Designing a minibinder against a Bradyrhizobium cupin domain-containing protein

The binder covers a patch of this Bradyrhizobium cupin domain-containing protein made up of a short helix, several neighboring loops and a little of one strand. The patch mixes nonpolar side chains with charged groups and exposed backbone. All structures and binding effects described here come from calculation, not from experiment.

Target sequence: MRRFVVGNDGGGRSDVLAVDDISDLPHLGFNVFGRDLWITHETPADLSCSRDPTVGAPIQHEPPDGGTVFRVVRFRPNPEPHSAAEVEAMHRSIQSVHVPSREEIERAKHSSMHKTDTLNYFMIASGQVWMLTEGRDVLLQAGDVVVQNGGMHGWRNDGPDDCVLVGVLVDGKVSA

Starting binder sequence: RSMNDFLGLPDDASEDEQRAAALRLAIEQGVSPESAEDLFVLFRMFMREEGGDPEESFAALVERLRRRR

Backbone model:
Amino acid sequence: MRRFVVGNDGGGRSDVLAVDDISDLPHLGFNVFGRDLWITHETPADLSCSRDPTVGAPIQHEPPDGGTVFRVVRFRPNPEPHSAAEVEAMHRSIQSVHVPSREEIERAKHSSMHKTDTLNYFMIASGQVWMLTEGRDVLLQAGDVVVQNGGMHGWRNDGPDDCVLVGVLVDGKVSA
Amino acid sequence: RSMNDFLGLPDDASEDEQRAAALRLAIEQGVSPESAEDLFVLFRMFMREEGGDPEESFAALVERLRRRR
């Protein structure tokens, strides 16, 4: 898997400014492996950025305030159920704004259930995964596209293969 | 290499012994005591679910958790 960065060179001409191998995804916790592909800190985005905003960036679940994060995630199959302590530790380690309480974790239909105050655009790049909601669960397959307007959701990969999901999280505001 | 071998513990070490060794090692590397508890929980989870080299996994968790505000 490669990341291509396109921008304007020193002469104001469009070009491919960087190509990176991103096949090795860091383990984030549970069966989740991923990395940020790009980060913006404002809307409208600053198109004059001359450096990679992901270099040296701390792991952060949500995008910057008023910004976005472009992310790739790999879900490995057959995750074991996770304890409340494991769920809390994982969320703290990725600096989630919404760290669920132990009561919330115990009530959740799956230990992967979480929420962010974001508008999310996702595409399944390969494999399949169950998208869990507080209502219906949906089996997503490669080529499927998803819009999430915030809200509680989770991810369950029953296997046998890895699922790769690519998406953008857009900083949002929650209407009461 | 096993998690116990990396921590300098016998193969039959208890979870409490594993925790004490991991917390000490994480704190020595600049992780706060509160974050060291999370590090131990995640380290055990990573070893259980992924396996791999415990030294690499521990170092990655130290780096992630040491940078907390």

The 69-residue binder meets the target with its third and fourth helices and its tail. Helix 3 lies against the target's helix at Glu86, Ala89, Met90 and Arg92, and reaches His82, Arg76, Phe33 and the loop from His27 to Phe30. Helix 4 and the tail touch the same loop, along with the target's Ile59, Ser93 and Gln95. Each variant is built on, and compared with, the best design so far, called the template.

1. What happens when E49R in helix 3 is combined with R64H in helix 4? The pair is predicted to be strongly deleterious. In the template, the binder's Glu49 hydrogen-bonds to the target's His82 and Arg76, while its Arg64 bonds to the target's Ser93 and the backbone of His27 and Leu28. The variant cannot be placed on the target with confidence, so its contacts are unknown. Reversing a charge near the target's Arg76 and shortening a hydrogen-bond donor could each be responsible.

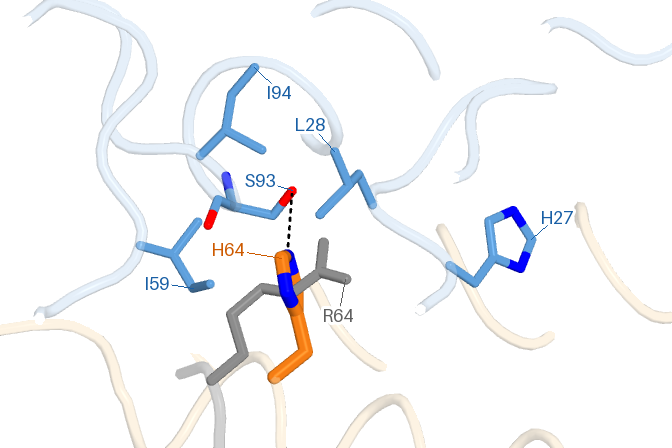
The R64H change near the target's His27, Leu28, Ile59, Ser93 and Ile94, with the old side chain in gray, the new one in orange and target residues in blue. Each close-up shows one of several predicted models, with close polar atoms joined by dashes; some don't hold up in repeat predictions, and the text doesn't count them.

2. How does the binder respond to E50P in helix 3 with R68N in the tail? The predicted effect is neutral, and the template stays. Proline gives up Glu50's hydrogen bond to the target's His27 and its packing against His27 and Phe33, and only grazes Arg76. The binder's Glu49 now touches that histidine, perhaps compensating, and Asn68 rests on the target's Gln95 as the arginine did.

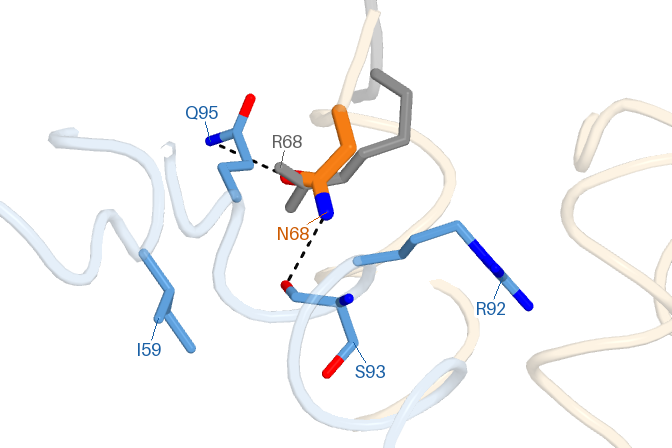
The R68N change beside the target's Ile59, Arg92, Ser93 and Gln95.

3. What does R69Y do at the binder's last residue? It scores level with the template and is not kept. The arginine only brushes the target's Gln95, and the tyrosine finds no lasting partner, so this position seems to contribute little.

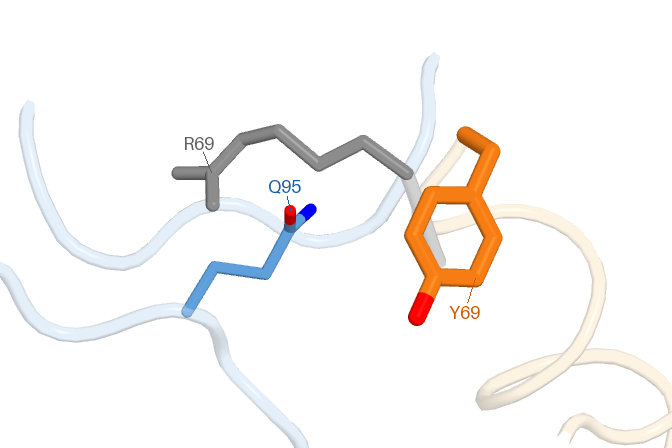
The R69Y change, drawn with the target's Gln95.

4. And R68M, one residue earlier? This change is predicted to be beneficial, and the variant becomes the template. Methionine lies against the target's Gln95 just as arginine did, and the binder's Arg67 gains a hydrogen bond to the backbone of the target's Gly56. Since the short, polar asparagine brought no gain in variant 2, a long, nonpolar side chain may suit this spot.

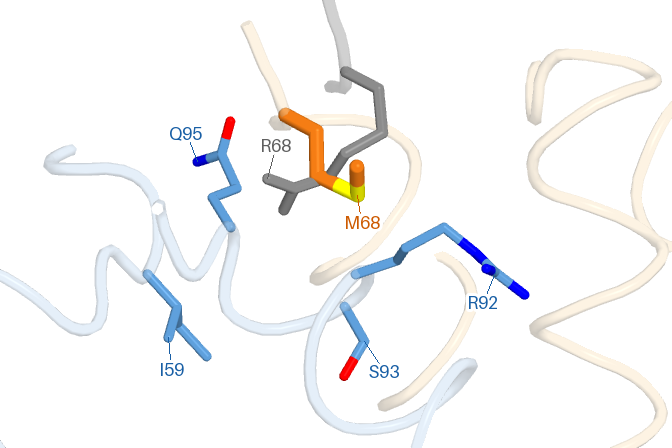
The R68M change beside the target's Ile59, Arg92, Ser93 and Gln95.

5. What follows from R64F together with M68V? The variant scores far below the template. The binder's Phe64 still touches the target's Ile59 and Ser93, but its ring cannot supply arginine's hydrogen bonds to His27, Leu28 and Ser93. Val68 contacts the target's Ser93 and Gln95, while helix 3 loses packing against Met90, His27 and Phe33. The missing hydrogen bonds are a likely cause, although the two changes are not separated.

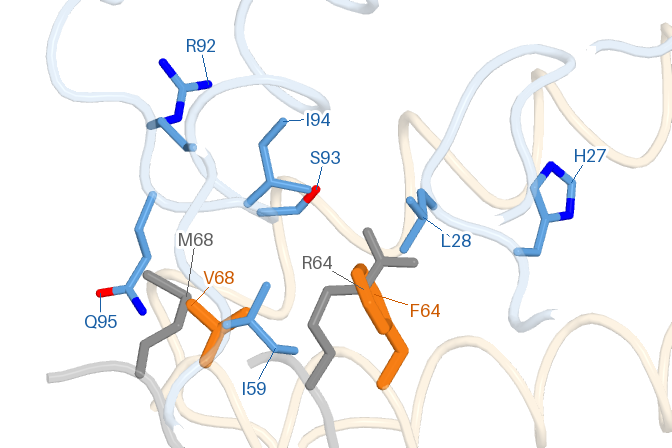
The R64F and M68V changes among the target's His27, Leu28, Ile59, Arg92, Ser93, Ile94 and Gln95.

6. How does D38T fare in helix 3? The calculation disfavors it. The binder's Asp38 forms a salt bridge with the target's Arg92, whereas the uncharged threonine only lies against Ala89 and Ser93. The binder's Leu42 also loses touch with the target's Met90. The charge pair probably helps hold this end of the helix in place.

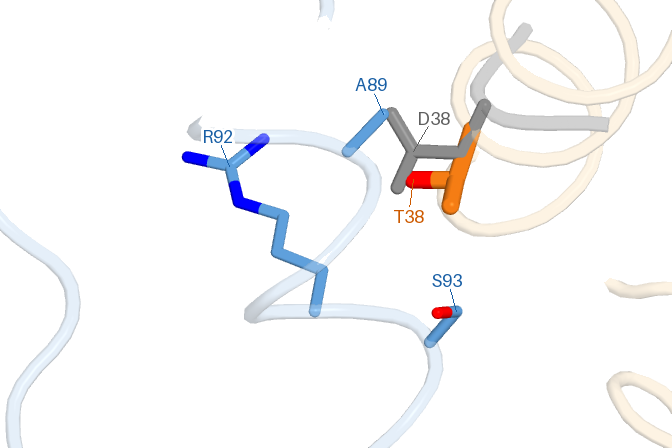
The D38T change facing the target's Ala89, Arg92 and Ser93.

7. What about M45D, further along that helix? It is predicted to be severely deleterious. The binder's Met45 sits among the target's Gly29, Phe30, His82 and Glu86, and with aspartate the calculation finds no reliable arrangement of the complex. A plausible reason is that a negative charge would be partly buried here, close to the target's equally negative Glu86.

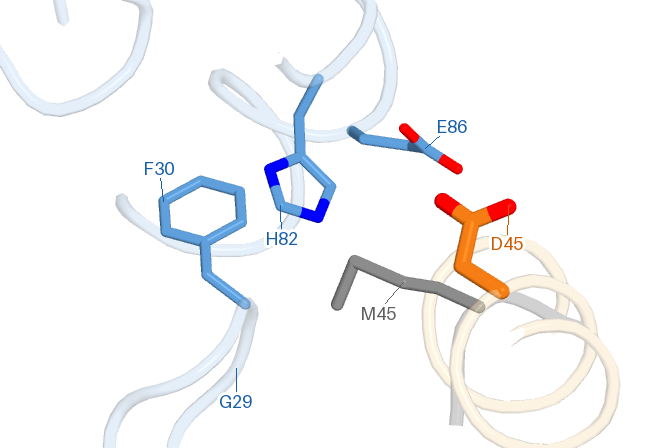
The M45D variant laid onto the earlier design's pose, with the target's Gly29, Phe30, His82 and Glu86.

8. What is the effect of R64P? This variant is heavily disfavored by the calculation. Proline retains only the contact with the target's Ile59, and all of Arg64's hydrogen bonds disappear. As in variant 5, their loss may explain the drop, and proline could also distort helix 4.

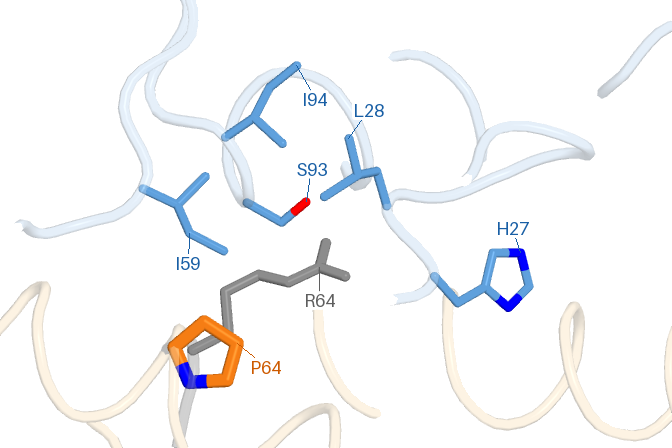
The R64P change near the target's His27, Leu28, Ile59, Ser93 and Ile94.

9. Does pairing L65M in helix 4 with R69G make a difference? The pair is predicted to be neutral, leaving the template in place. Methionine covers the target's Ser93 as leucine did. Glycine loses a backbone hydrogen bond that the binder's Arg69 makes to the target's Gln95 in this template, again suggesting that the last residue matters little.

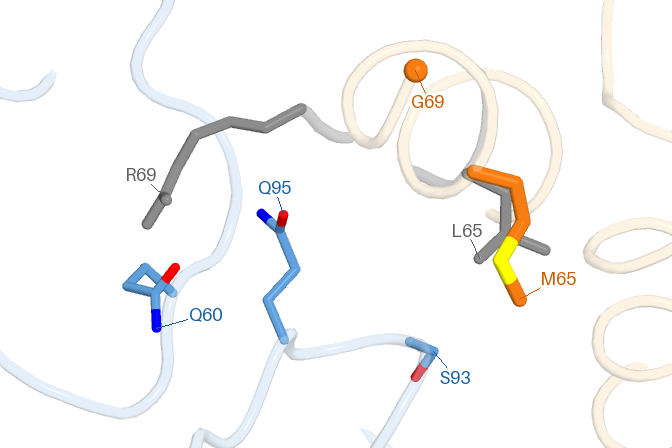
The L65M and R69G changes, drawn with the target's Gln60, Ser93 and Gln95.

10. Where does D38M leave the design? It scores below the template. Methionine lies against the target's Ala89, Arg92 and Ser93, but cannot form aspartate's salt bridge. Both replacements at binder position 38 remove the charge and both fall behind, which suggests that extra packing does not make up for it.

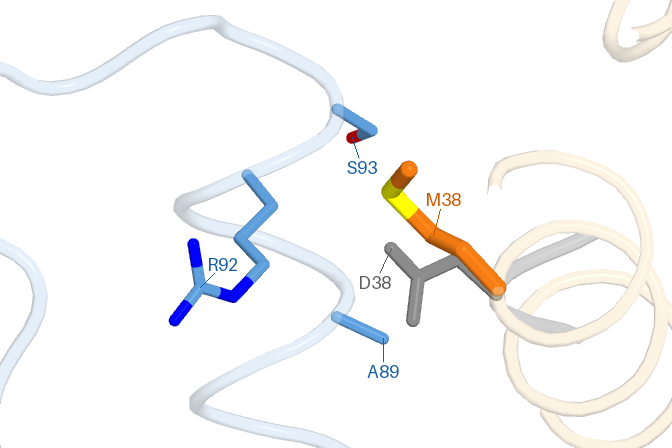
The D38M change facing the target's Ala89, Arg92 and Ser93.

11. What comes of L42V in helix 3? The predicted effect is deleterious. The binder's Leu42 spans the target's Ala89 and Met90, while the shorter valine reaches only Ala89. This nonpolar patch appears to need leucine's reach, and valine is also a poorer helix former.

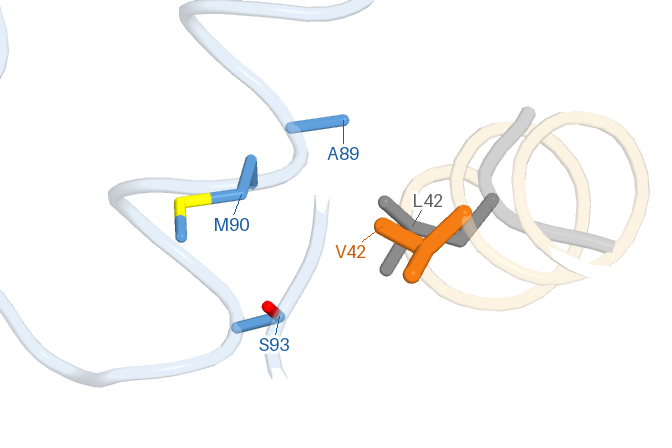
The L42V change opposite the target's Ala89, Met90 and Ser93.

12. How do E49D and L65Y perform together? They are favored by the calculation, and both enter the template. The binder's Asp49 keeps the hydrogen bond to the target's His82 with a shorter side chain, and Tyr65 takes over leucine's place on the target's Ser93. The binder's Glu50 exchanges its hydrogen bond to the target's His27 for a salt bridge with Arg76, but that bridge also appears in disfavored variants. The contacts do not clearly explain the gain, and neither change can be credited alone.

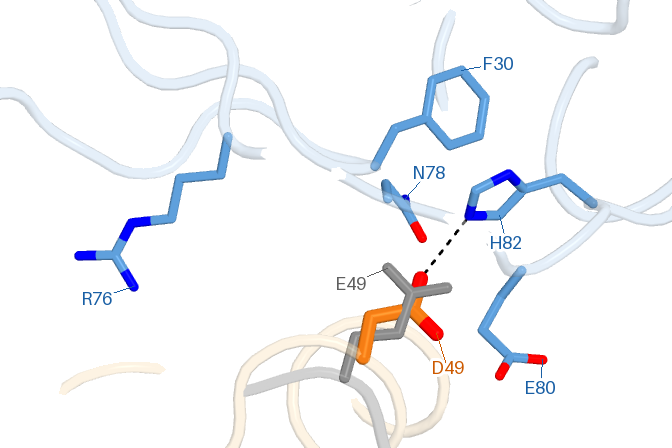
The E49D change near the target's Phe30, Arg76, Asn78, Glu80 and His82.

13. What happens with M45A and E50I, both in helix 3? The variant scores above the template and replaces it. The binder's Ala45 touches only the target's Glu86, giving up methionine's other contacts. Ile50 forfeits the salt bridge with the target's Arg76 but still lies against His27 and Phe33, whose rings may prefer a nonpolar neighbor. Which change helps is unresolved, but the tolerance of alanine suggests that aspartate's problem in variant 7 is its charge rather than its small size.

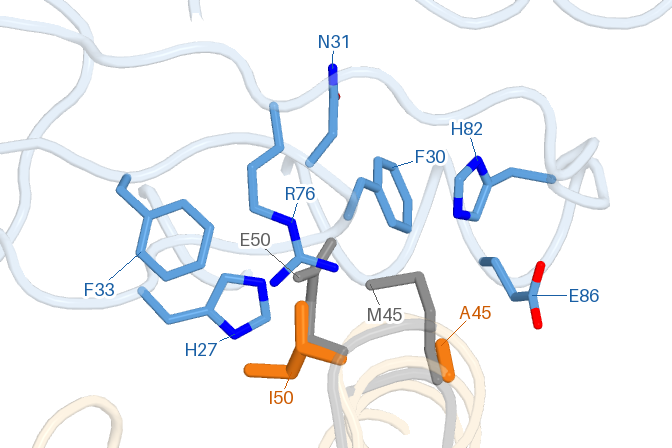
The E50I and M45A changes among the target's His27, Phe30, Asn31, Phe33, Arg76, His82 and Glu86.

14. What does helix 4 make of R64E with Y65F? A strongly deleterious effect is predicted. The binder's Phe65 stays on the target's Ser93, but Glu64 keeps only the contact with Ile59. Glutamate cannot donate hydrogen bonds to backbone carbonyls as arginine can, making it the likelier culprit, though the loss of tyrosine's hydroxyl is not tested separately.

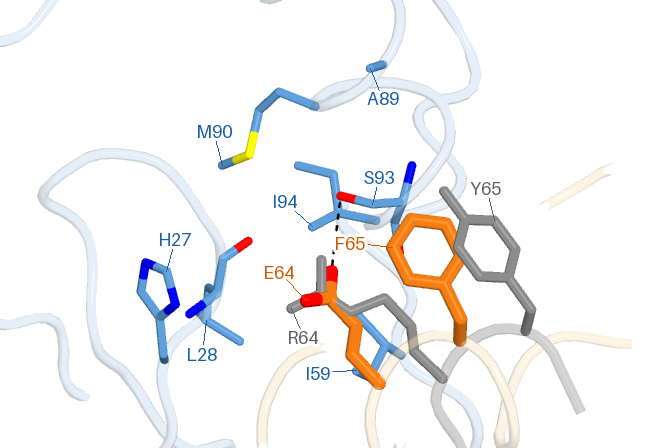
The R64E and Y65F changes near the target's His27, Leu28, Ile59, Ala89, Met90, Ser93 and Ile94.

15. And how does R64K compare? It scores far below the template, which is retained. Lysine preserves the positive charge and the hydrogen bonds to the target's Leu28 and Ser93, but misses the backbone of His27. The binder's Phe46, Ile50 and Arg67 also lose contact with the target's Gly29, His27 and Pro58, respectively. Charge alone seems insufficient: arginine's broad guanidinium group can probably bridge these partners in a way that a single amine cannot.

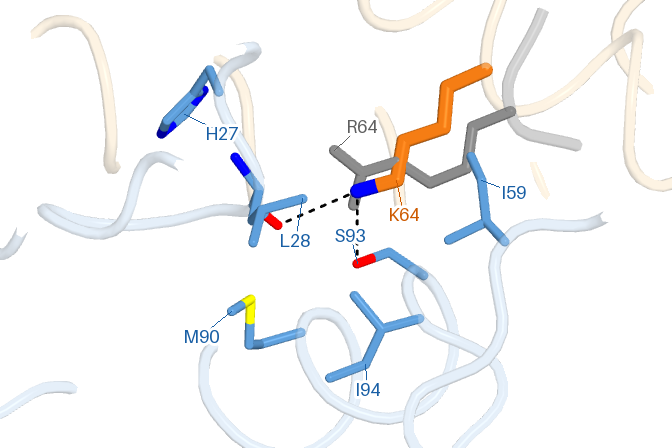
The R64K change near the target's His27, Leu28, Ile59, Met90, Ser93 and Ile94.

The best design overall is variant 13, which carries M45A, E49D, E50I, L65Y and R68M. It scores far above the starting binder, and its interface is predicted with confidence.

Final binder sequence: RSMNDFLGLPDDASEDEQRAAALRLAIEQGVSPESAEDLFVLFRAFMRDIGGDPEESFAALVERYRRMR

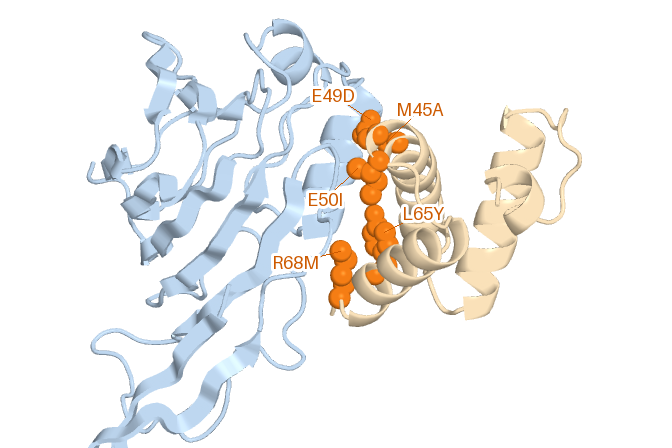
The final complex, with the target in pale blue, the binder in pale orange and the side chains that differ from the start as orange spheres.

Above all, the predictions favor arginine at binder position 64, hydrogen-bonded to the target's Ser93 and the backbone of His27 and Leu28. Every variant that replaces it scores far lower. Along helix 3, they favor aspartate at 38 to pair with the target's Arg92, and leucine at 42 to cover Ala89 and Met90. The binder's Val41, Phe46 and Arg48, the last paired with the target's Glu86, also line the interface but are never varied.

As pairs, the calculations favor alanine at binder position 45 with isoleucine at 50 against the target's His27 and Phe33, and aspartate at 49 by His82 with tyrosine at 65 over Ser93. Methionine is favored at 68 beside the target's Gln95, while position 69 appears permissive. The predictions argue against removing the charge at 38, shortening 42, placing an acid at 45, or substituting Arg64, even with lysine.